An arginine on one helix stands out at this site, where the starting antibody meets it with an aspartate and with tyrosines from both chains. The target is a helix-turn-helix transcriptional regulator from Limosilactobacillus fermentum, and the binder is an antibody Fv. All structures and effects here come from computer prediction, not from measurement.

Target: MKFPQVGLFIRAQRRQRGWTQQELANRAGVTQPMVARIENGDNTRLTTLSRIAAAFDKKINITFTDTDPGGPS

Starting design: VH: QVQLVQSGAEVKKPGASVKVSCKASGYTFIFFSMNWVRQATGQGLEWMGGMFPETGQTGYAQKFQGRVTMTTNTAISTAYMELSSLRSEDTAVYYCVRGYGAPEGPPRWYLDSPWGQGTLVTVSS VL: QSVLTQPPSASGTPGQRVTISCSGSSSNIGRNTVSWYQQLPGTAPKLLIYSNNLRSSGVPDRFSGSKSGTSASLAIGGLQSEDEADYYCAAVDDSLGGAPVFGGGTRLTVL

Backbone model:
């Protein structure tokens, strides 16, 4: 399963700061190939996303919303 | 707000030890390294060493190898630097500094921000 | 003494541009990025420039950094009296177990 919107958001945050993928990797305590895969929409651990958010001076917020009773299944 | 708050000034005699604390707040303590840099009065900056709290990995500058111990208590987000066998030349302001580095391979100790307010340690007879 | 070499002092008049040099080697500046710190009297160092030329948050654009080969430079344009401080360059040194190394500092005086 891919997460392209998460990957694009992370890339935008990195580029806004003028960082290379290696710079983000160093700051998040992950590898540069890991950053590349995440930016391309690959699945990753919540801990990895939390480290990336911390490198941006941000936190991850996760909420579950109710499913629409009449929504697709 | 990211903050590092250090313990107060210390006066020591030659041959004693000192342990300086650094309490972190406003960020996830185990995601970053903690580093110690000192500055003698009117002198430049000197990195003493660093530690990754998550793994316990340390790196000490050659000059301090054998005299310095860096530890953390992750439950209270606090780092410690202990320097033994103090000499008058160890009189300095000691800073903690948040940092980072690569998670694998040879360590690299990048300094970032913030810096603590500094702790003056005076060594005199 | 210091691994990186800086001039011990620099000066300028308000409104002028001043540059501070930092000389290193292939094991530090040659392979690794340069940071610059400002230290106002009686305070902890403050990060100004990282990754050679990127400004830390809140740093005015009159501060700029550059790197060429094993040397780096900090430029301060539009000099102001509050810029009077000590300035340090820093870089990681691969030959020292990845330790950060500093220049000896430059005392900037605003005349």
């Amino acid at each position: 399963m891919k997460f392209p919107q998460v990957g694009l958001f992370i890339r935008a945050q990195r580029r806004q700061r003028g960082w290379t993928q290696q710079e983000l990797a160093n700051r998040a305590g992950v590898t540069q190939p890991m950053v590349a895969r995440i930016e391309n929409g690959d699945n990753t651990r919540l801990t990895t996303l939390s480290r990336i958010a911390a490198a941006f001076d941000k936190k991850i917020n996760i909420t579950f919303t109710d499913t629409d009773p009449g929504g697709p299944s | 707000q990211v903050q590092l708050v250090q313990s107060g000034a210390e006066v020591k005699k030659p041959g004693a030890s000192v342990k300086v604390s650094c309490k972190a707040s406003g960020y996830t303590f185990i995601f970053f390294s903690m580093n110690w840099v000192r500055q003698a009065t009117g002198q430049g900056l000197e990195w003493m060493g660093g530690m990754f709290p998550e793994t316990g990995q340390t790196g000490y500058a050659q000059k301090f190898q054998g005299r310095v111990t860096m530890t953390t208590n992750t439950a209270i987000s606090t780092a410690y630097m202990e320097l033994s066998s103090l000499r008058s030349e160890d009189t300095a302001v000691y800073y903690c500094v948040r940092g980072y580095g690569a998670p694998e391979g040879p360590p690299r100790w990048y300094l970032d921000s913030p810096w603590g307010q500094g702790t003056l340690v005076t060594v005199s007879s | 003494q210091s691994v990186l070499t800086q001039p011990p002092s620099a000066s300028g008049t308000p409104g002028q541009r001043v540059t501070i040099s930092c000389s290193g080697s292939s094991s530090n500046i040659g392979r690794n990025t340069v940071s610059w710190y400002q230290q106002l009297p009686g305070t902890a160092p403050k990060l100004l420039i990282y990754s050679n030329n990127l400004r830390s948050s809140g740093v005015p654009d009159r501060f700029s950094g550059s790197k060429s080969g094993t040397s780096a430079s900090l430029a301060i344009g539009g000099l102001q009296s509050e810029d009077e401080a000590d300035y340090y360059c820093a870089a990681v040194d691969d030959s020292l177990g990845g330790a950060p190394v500093f220049g000896g500092g430059t005392r900037l005086t605003v005349l």

Numbering is sequential along each chain. Antibody residues are marked VH or VL, and unmarked residues are the target's. The arginine is Arg27, which shares its helix with Glu23 and Asn26, while another helix presents Ser50, Arg51 and Ala54. Each step makes swaps in the best design so far, called the reference, and is compared with it.

## Step 1: Two CDR-H3 rings

Swapping VH proline 103 to valine and VH tyrosine 110 to phenylalanine leaves predicted binding about the same. Valine rests on Gly29 and Val30 as proline did, while phenylalanine, lacking the hydroxyl, only grazes Asn26. The starting design remains the reference.

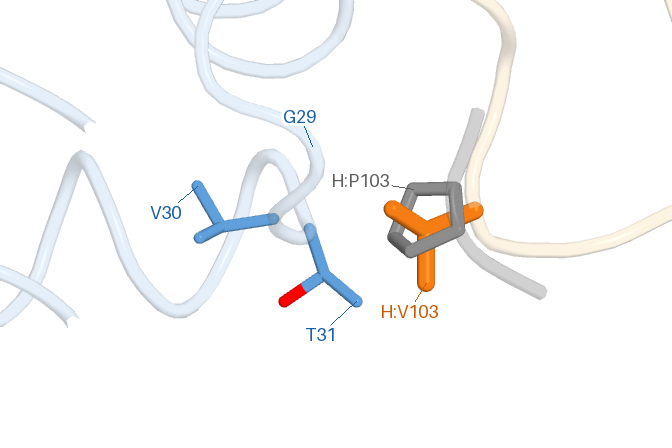
VH proline 103 to valine beside Gly29, Val30 and Thr31, with the old side chain gray, the new one orange and the target's residues blue. Throughout, dashed lines are the polar contacts of just the one model drawn; a bond that most other predictions lack is treated as absent in the text.

## Step 2: VH position 33

VH serine 33 to glycine, in CDR-H1, is predicted to strengthen binding. Neither residue holds a steady target contact, but CDR-H3 changes its grip. VH Gly101 gains a backbone-to-backbone hydrogen bond with Arg27, VH Tyr110 gains a hydrogen bond to Asn26, and VH Pro103 stops packing against Gly29 and Val30. Removing the side chain may give the neighboring loop room to settle. This design becomes the reference.

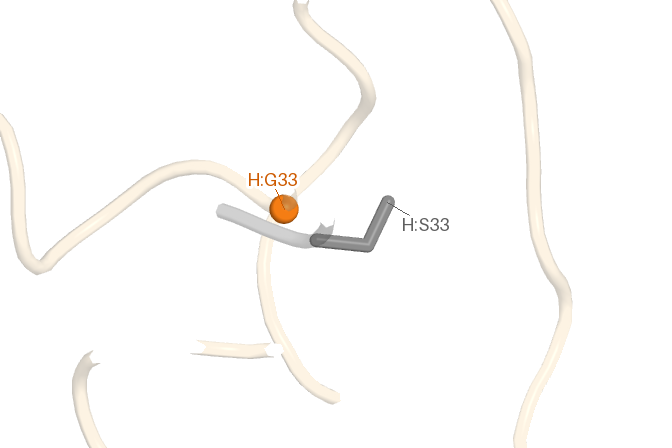
VH serine 33 to glycine, with no target residue close enough to draw.

## Step 3: Arginines in CDR-H3

With VH proline 106 to arginine and VH tyrosine 110 to arginine, the modelled interaction gets stronger. Position 106 makes no lasting target contact either way. VH Arg110 still lies against Asn26, as its long side chain allows, but the tyrosine's hydrogen bond is gone. These contacts do not explain the gain, and both swaps are carried forward.

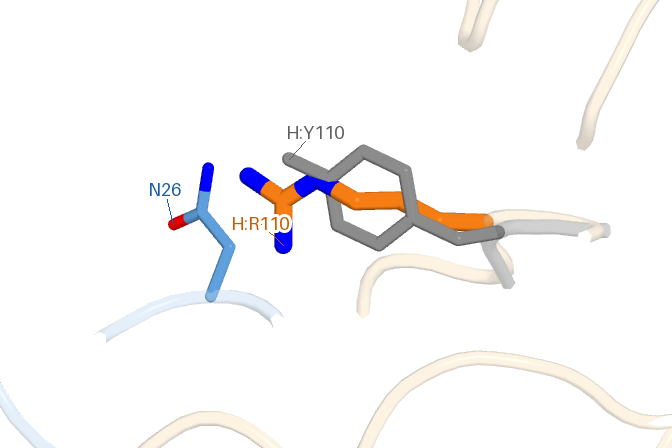
VH tyrosine 110 to arginine beside Asn26.

## Step 4: CDR-H1 and CDR-H3 together

VH phenylalanine 31 to leucine, VH glycine 101 to methionine and VH glutamate 104 to aspartate are together predicted to weaken binding greatly. Leucine only brushes Arg51 and Ala54, where the ring covered them and Ser50. Methionine reaches Arg27, Ala28, Arg51, Ala54 and Ala55, but the glycine's backbone bond to Arg27 disappears. Position 104 stays marginal.

Nearby, VH Ala102 gains a backbone hydrogen bond to Arg51, while VH Phe32 leaves Ala55 and VL Tyr50 leaves Arg27. The added bulk may disturb a close fit, so new contacts need not mean progress. The swaps are dropped.

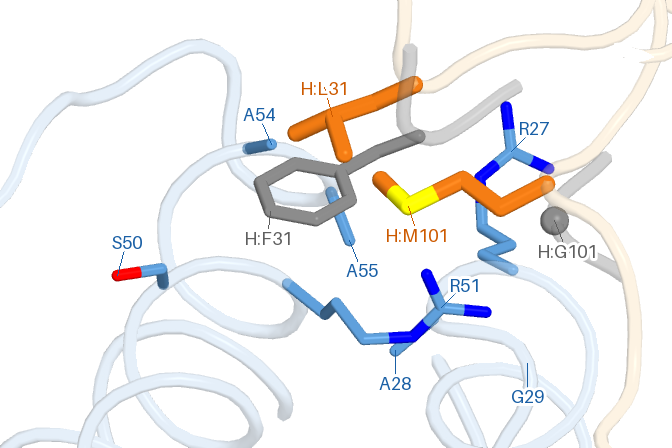
VH glycine 101 to methionine and VH phenylalanine 31 to leucine, with Arg27, Ala28, Ser50, Arg51, Ala54 and Ala55.

## Step 5: Around Arg27

A design with VH tyrosine 100 to glutamine, VH arginine 110 to glutamine and VL tyrosine 50 to serine is predicted to bind more weakly. VH Gln100 still touches Asn26 and Arg27 but lacks the tyrosine's hydrogen bonds to Glu23 and Arg27, and VH Gln110 loses hold of Asn26. VL Ser50, in the framework, bonds to Arg27 but gives up the bond to Trp19 and the packing on Glu23 and Arg27. Smaller polar groups probably cannot replace a tyrosine's combined surface and reach. The reference stands.

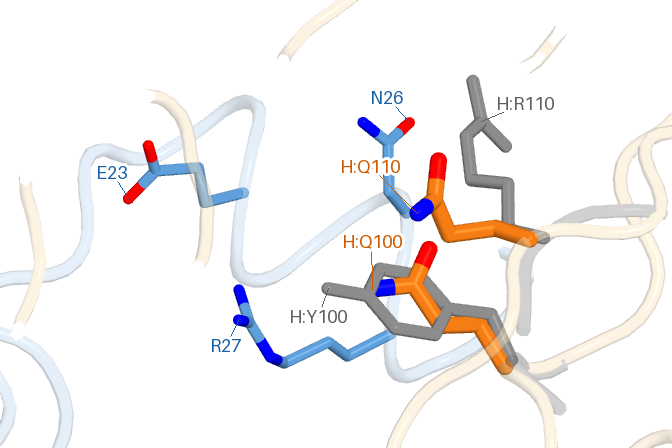
VH tyrosine 100 to glutamine and VH arginine 110 to glutamine, with Glu23, Asn26 and Arg27.

## Step 6: Three nonpolar swaps

Combining VH threonine 28 to isoleucine, VH arginine 98 to leucine and VH aspartate 112 to alanine puts the design far behind in the prediction. No reliable bound arrangement emerges. In the reference, VH Thr28 merely skims Ala54 and Lys59, whereas VH Arg98 forms a salt bridge with Asp57 and VH Asp112 with Arg27. Removing those charges is the likeliest cause, though no swap is isolated. None is kept.

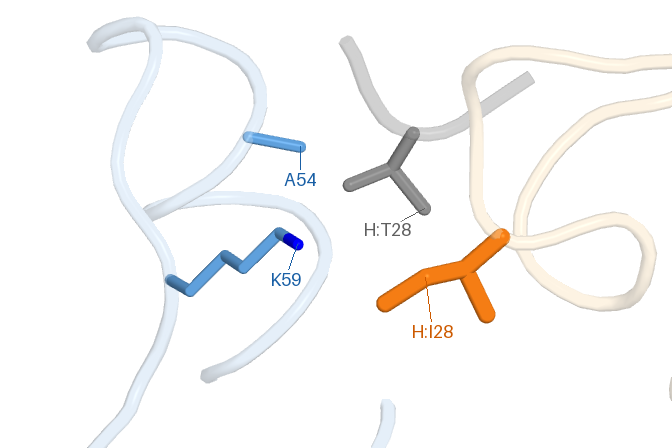
VH threonine 28 to isoleucine near Ala54 and Lys59.

## Step 7: VH position 107

Predicted binding hardly moves with VH proline 107 to leucine. Neither side chain engages the target steadily from this part of CDR-H3, so the reference keeps its proline.

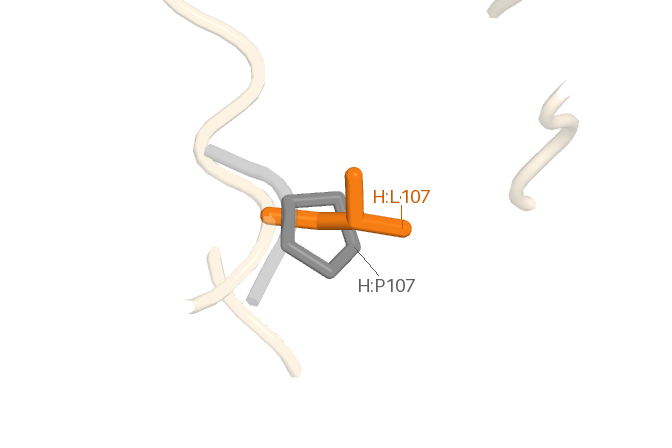
VH proline 107 to leucine, with no target residue in drawing range.

## Step 8: VL position 31

VL arginine 31 to serine comes out about level in the prediction. This CDR-L1 position has no steady target contact before or after, and its charge appears dispensable. The reference is unchanged.

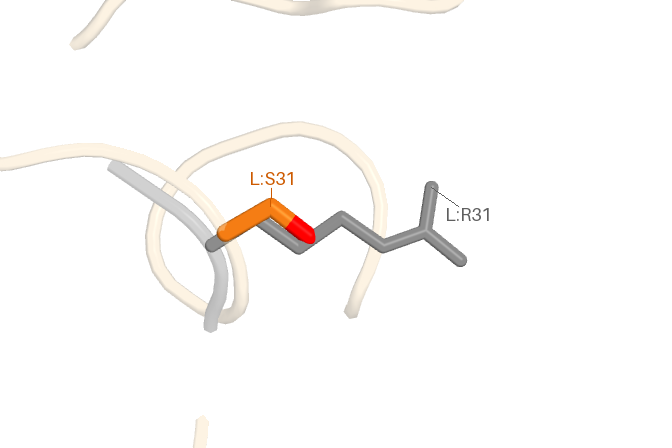
VL arginine 31 to serine, with no target residue near enough to show.

## Step 9: CDR-L2 and VH position 110

The modelled interaction gets much weaker with VH arginine 110 to asparagine, VL serine 51 to lysine and VL leucine 54 to tryptophan. The complex is too uncertain to read new contacts from. Previously VH Arg110 lay against Asn26, VL Ser51 hydrogen-bonded to Glu23, and VL Leu54 grazed Arg17, Gly18 and Trp19. Lysine might seem a good partner for Glu23, but it or the tryptophan may be too large here. The swaps are discarded.

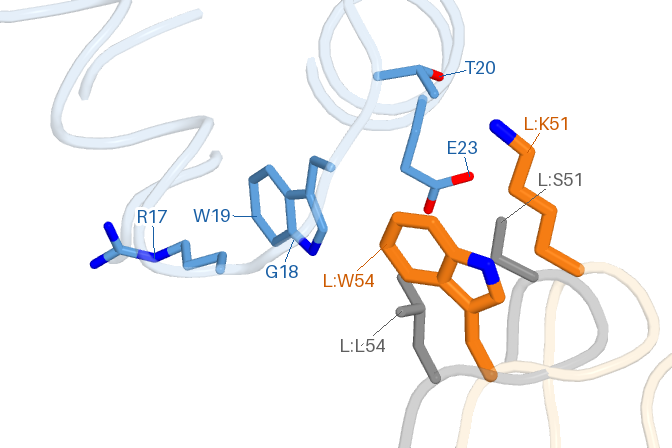
VL leucine 54 to tryptophan and VL serine 51 to lysine, with Arg17, Gly18, Trp19, Thr20 and Glu23.

## Step 10: VH 110 and VL 54

Pairing VH arginine 110 to alanine with VL leucine 54 to phenylalanine is predicted to weaken binding sharply. Again the antibody cannot be placed with confidence, this time with VL Ser51 intact. Steps 9 and 10 both shorten the side chain facing Asn26 and put a ring near Trp19, so either change could be responsible. The reference holds.

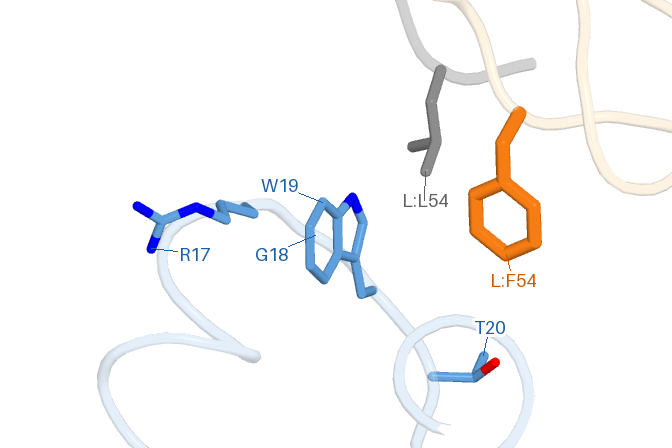
VL leucine 54 to phenylalanine near Arg17, Gly18, Trp19 and Thr20.

## Step 11: Swaps in three loops

With VH phenylalanine 31 to asparagine, VH alanine 102 to phenylalanine and VL serine 51 to leucine, the design is predicted to bind far more weakly. It yields no trustworthy complex. Asparagine removes the ring covering Ser50, Arg51 and Ala54, and leucine cannot make the serine's hydrogen bond to Glu23. The new phenylalanine may also crowd a spot where alanine just brushed Gly29 and Arg51. All three are left out.

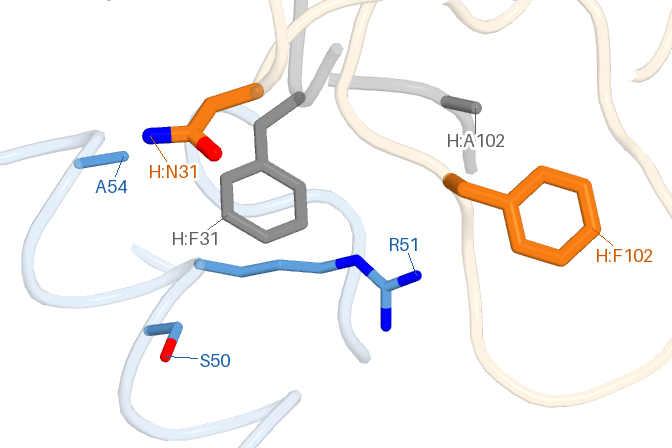
VH phenylalanine 31 to asparagine and VH alanine 102 to phenylalanine, with Ser50, Arg51 and Ala54.

## Step 12: Two tyrosines

VH tyrosine 100 to histidine with VL tyrosine 50 to isoleucine comes out behind in the prediction. Histidine keeps the packing against Asn26 and Arg27 but makes neither of the tyrosine's hydrogen bonds. Isoleucine loses Trp19 and Glu23 and scarcely reaches Arg27. As in step 5, this suggests that the long reach of a tyrosine hydroxyl matters at one or both positions. The tyrosines stay.

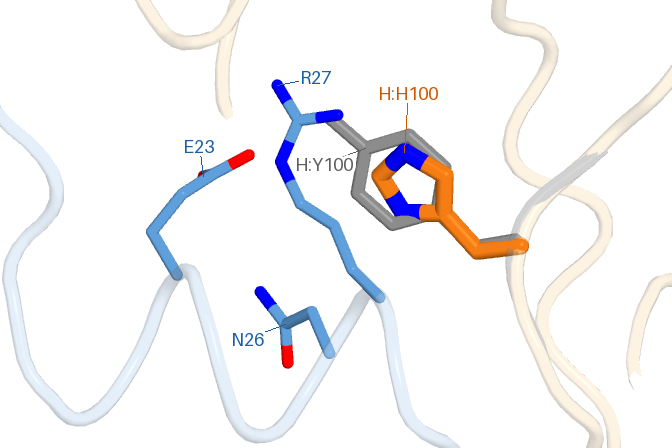
VH tyrosine 100 to histidine, with Glu23, Asn26 and Arg27.

## Step 13: VH 32, VH 113 and VL 31

The design carrying VH phenylalanine 32 to histidine, VH serine 113 to alanine and VL arginine 31 to serine is predicted to bind more tightly. Where phenylalanine leaned on Ala54 and Ala55, histidine hydrogen-bonds to the backbone of Ala54. Near a helix end, backbone carbonyls often lack partners, which may suit a polar ring. The other two positions have no steady target contact, and VL Tyr50 stops packing against Arg27.

The VL swap made little difference alone in step 8, so histidine is a plausible contributor, but it is not separated from VH Ala113. All three enter the reference.

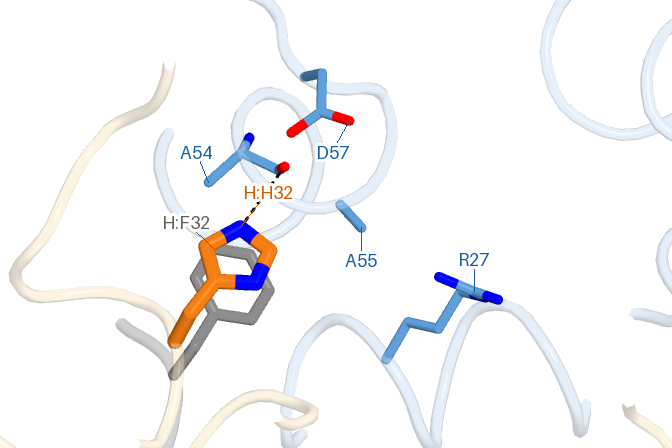
VH phenylalanine 32 to histidine, with Arg27, Ala54, Ala55 and Asp57.

## Step 14: VH position 57

VH glutamine 57 to arginine has no clear effect on predicted binding. Neither residue finds a steady target partner from this CDR-H2 position, and the swap is not adopted.

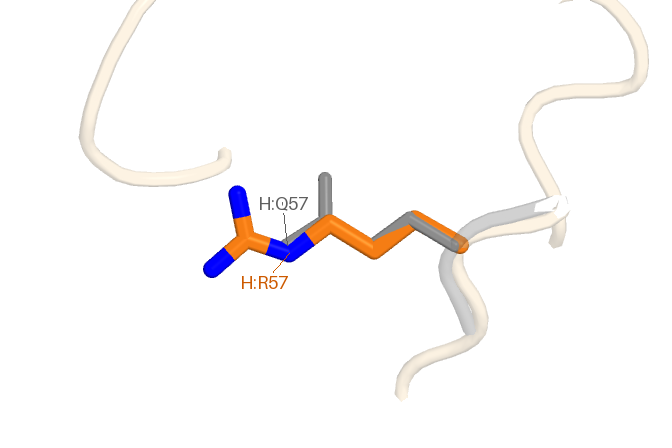
VH glutamine 57 to arginine, with no target residue close enough to draw.

## Step 15: VH positions 57 and 107

Joining VH glutamine 57 to arginine with VH proline 107 to leucine leaves the modelled interaction much as it was. Neither position contacts the target steadily. VH Glu104 gains a salt bridge with Arg51, to no evident benefit, and the reference stays.

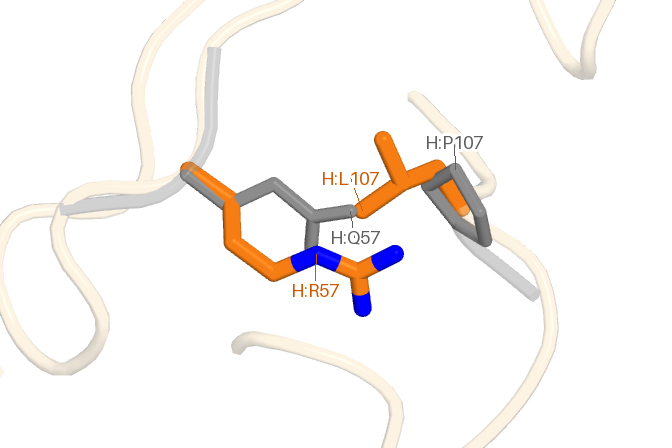
VH glutamine 57 to arginine and VH proline 107 to leucine, with no target residue in drawing range.

## Step 16: VH position 55

After VH threonine 55 to asparagine, predicted binding is essentially unchanged. Both small polar residues sit in CDR-H2 without a lasting target contact, and threonine is retained.

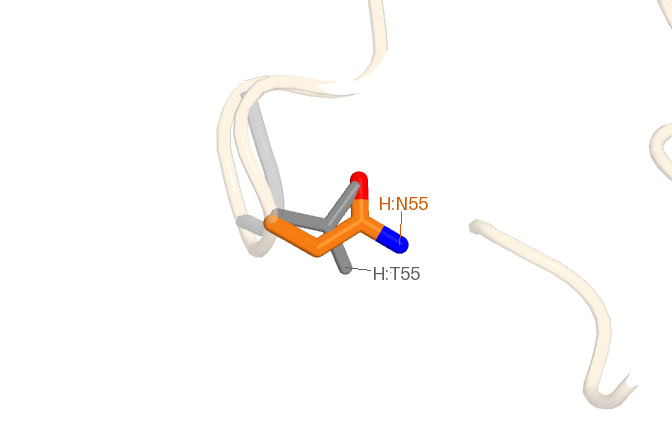
VH threonine 55 to asparagine, with no target residue near enough to show.

## Step 17: VH position 107 revisited

VH proline 107 to leucine, now alone on the current reference, comes out roughly even in the prediction. Leucine still has no steady target contact, but the bridge from VH Glu104 to Arg51 reappears, perhaps because the loop is freer without proline. It may add little because VH Glu54 already pairs with that arginine. The swap is not kept.

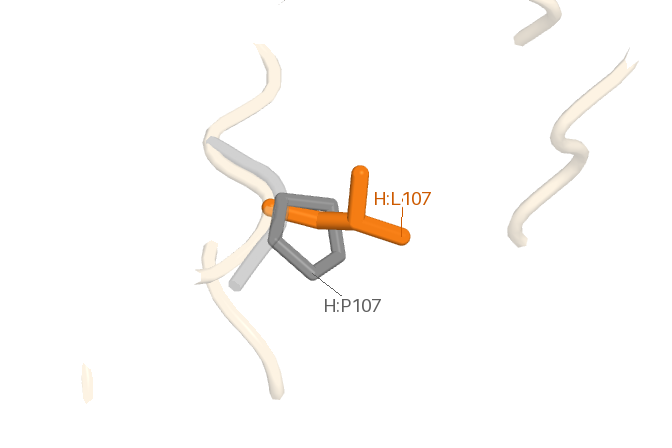
VH proline 107 to leucine, with no target residue close enough to draw.

## Step 18: VH positions 54 and 103

VH glutamate 54 to serine with VH proline 103 to alanine is predicted to weaken binding. Short, uncharged serine only brushes Arg51, ending the salt bridge from CDR-H2. Alanine sits more closely on Gly29 than proline did, so the lost charge pair is the likelier cause. Neither swap is carried forward.

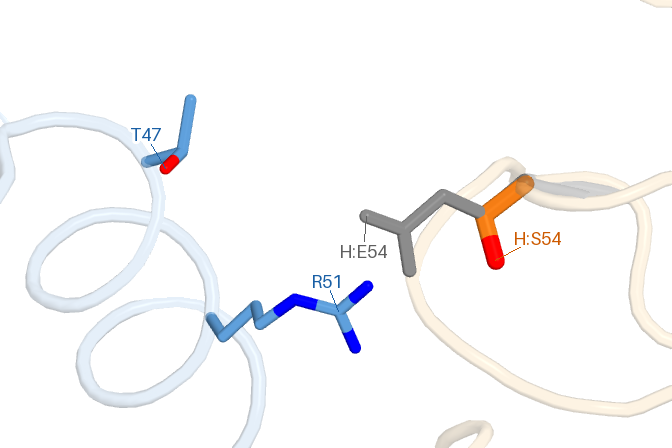
VH glutamate 54 to serine, with Thr47 and Arg51.

## What this target wants

The best design is the reference from step 13, with a confidently modelled interface and much stronger predicted binding than the start. It carries VH His32, Gly33, Arg106, Arg110 and Ala113, and VL Ser31.

Final design: VH: QVQLVQSGAEVKKPGASVKVSCKASGYTFIFHGMNWVRQATGQGLEWMGGMFPETGQTGYAQKFQGRVTMTTNTAISTAYMELSSLRSEDTAVYYCVRGYGAPEGRPRWRLDAPWGQGTLVTVSS VL: QSVLTQPPSASGTPGQRVTISCSGSSSNIGSNTVSWYQQLPGTAPKLLIYSNNLRSSGVPDRFSGSKSGTSASLAIGGLQSEDEADYYCAAVDDSLGGAPVFGGGTRLTVL

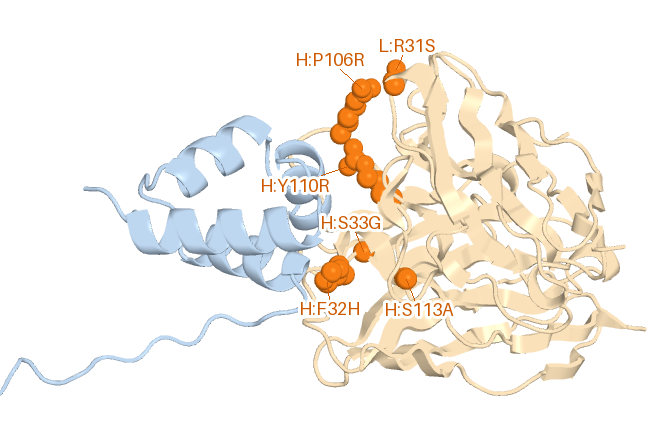
The whole final complex, with the target pale blue, the binder pale orange and side chains that differ from the start as orange spheres.

Around Arg27, the predictions favor a negative charge at VH 112, glycine at VH 101 with its backbone hydrogen bond, and tyrosine at VH 100 bonding to both Glu23 and Arg27. Alongside, they favor VL Tyr50 reaching Trp19, the small hydroxyl of VL Ser51 at Glu23, and a long side chain such as arginine at VH 110 against Asn26. Glycine at VH 33 appears to help indirectly.

On the other helix, they favor an aromatic ring at VH 31 over Ser50, Arg51 and Ala54, and histidine at VH 32 bonding to the Ala54 backbone. Complementary charges flank these, with VH Glu54 at Arg51 and VH Arg98 at Asp57.

The predictions argue against removing these salt bridges or tyrosines, shortening VH 110, or adding bulk at VH 101, VH 102, VL 51 or VL 54. Those warnings all rest on combined swaps, so the share of each position remains uncertain.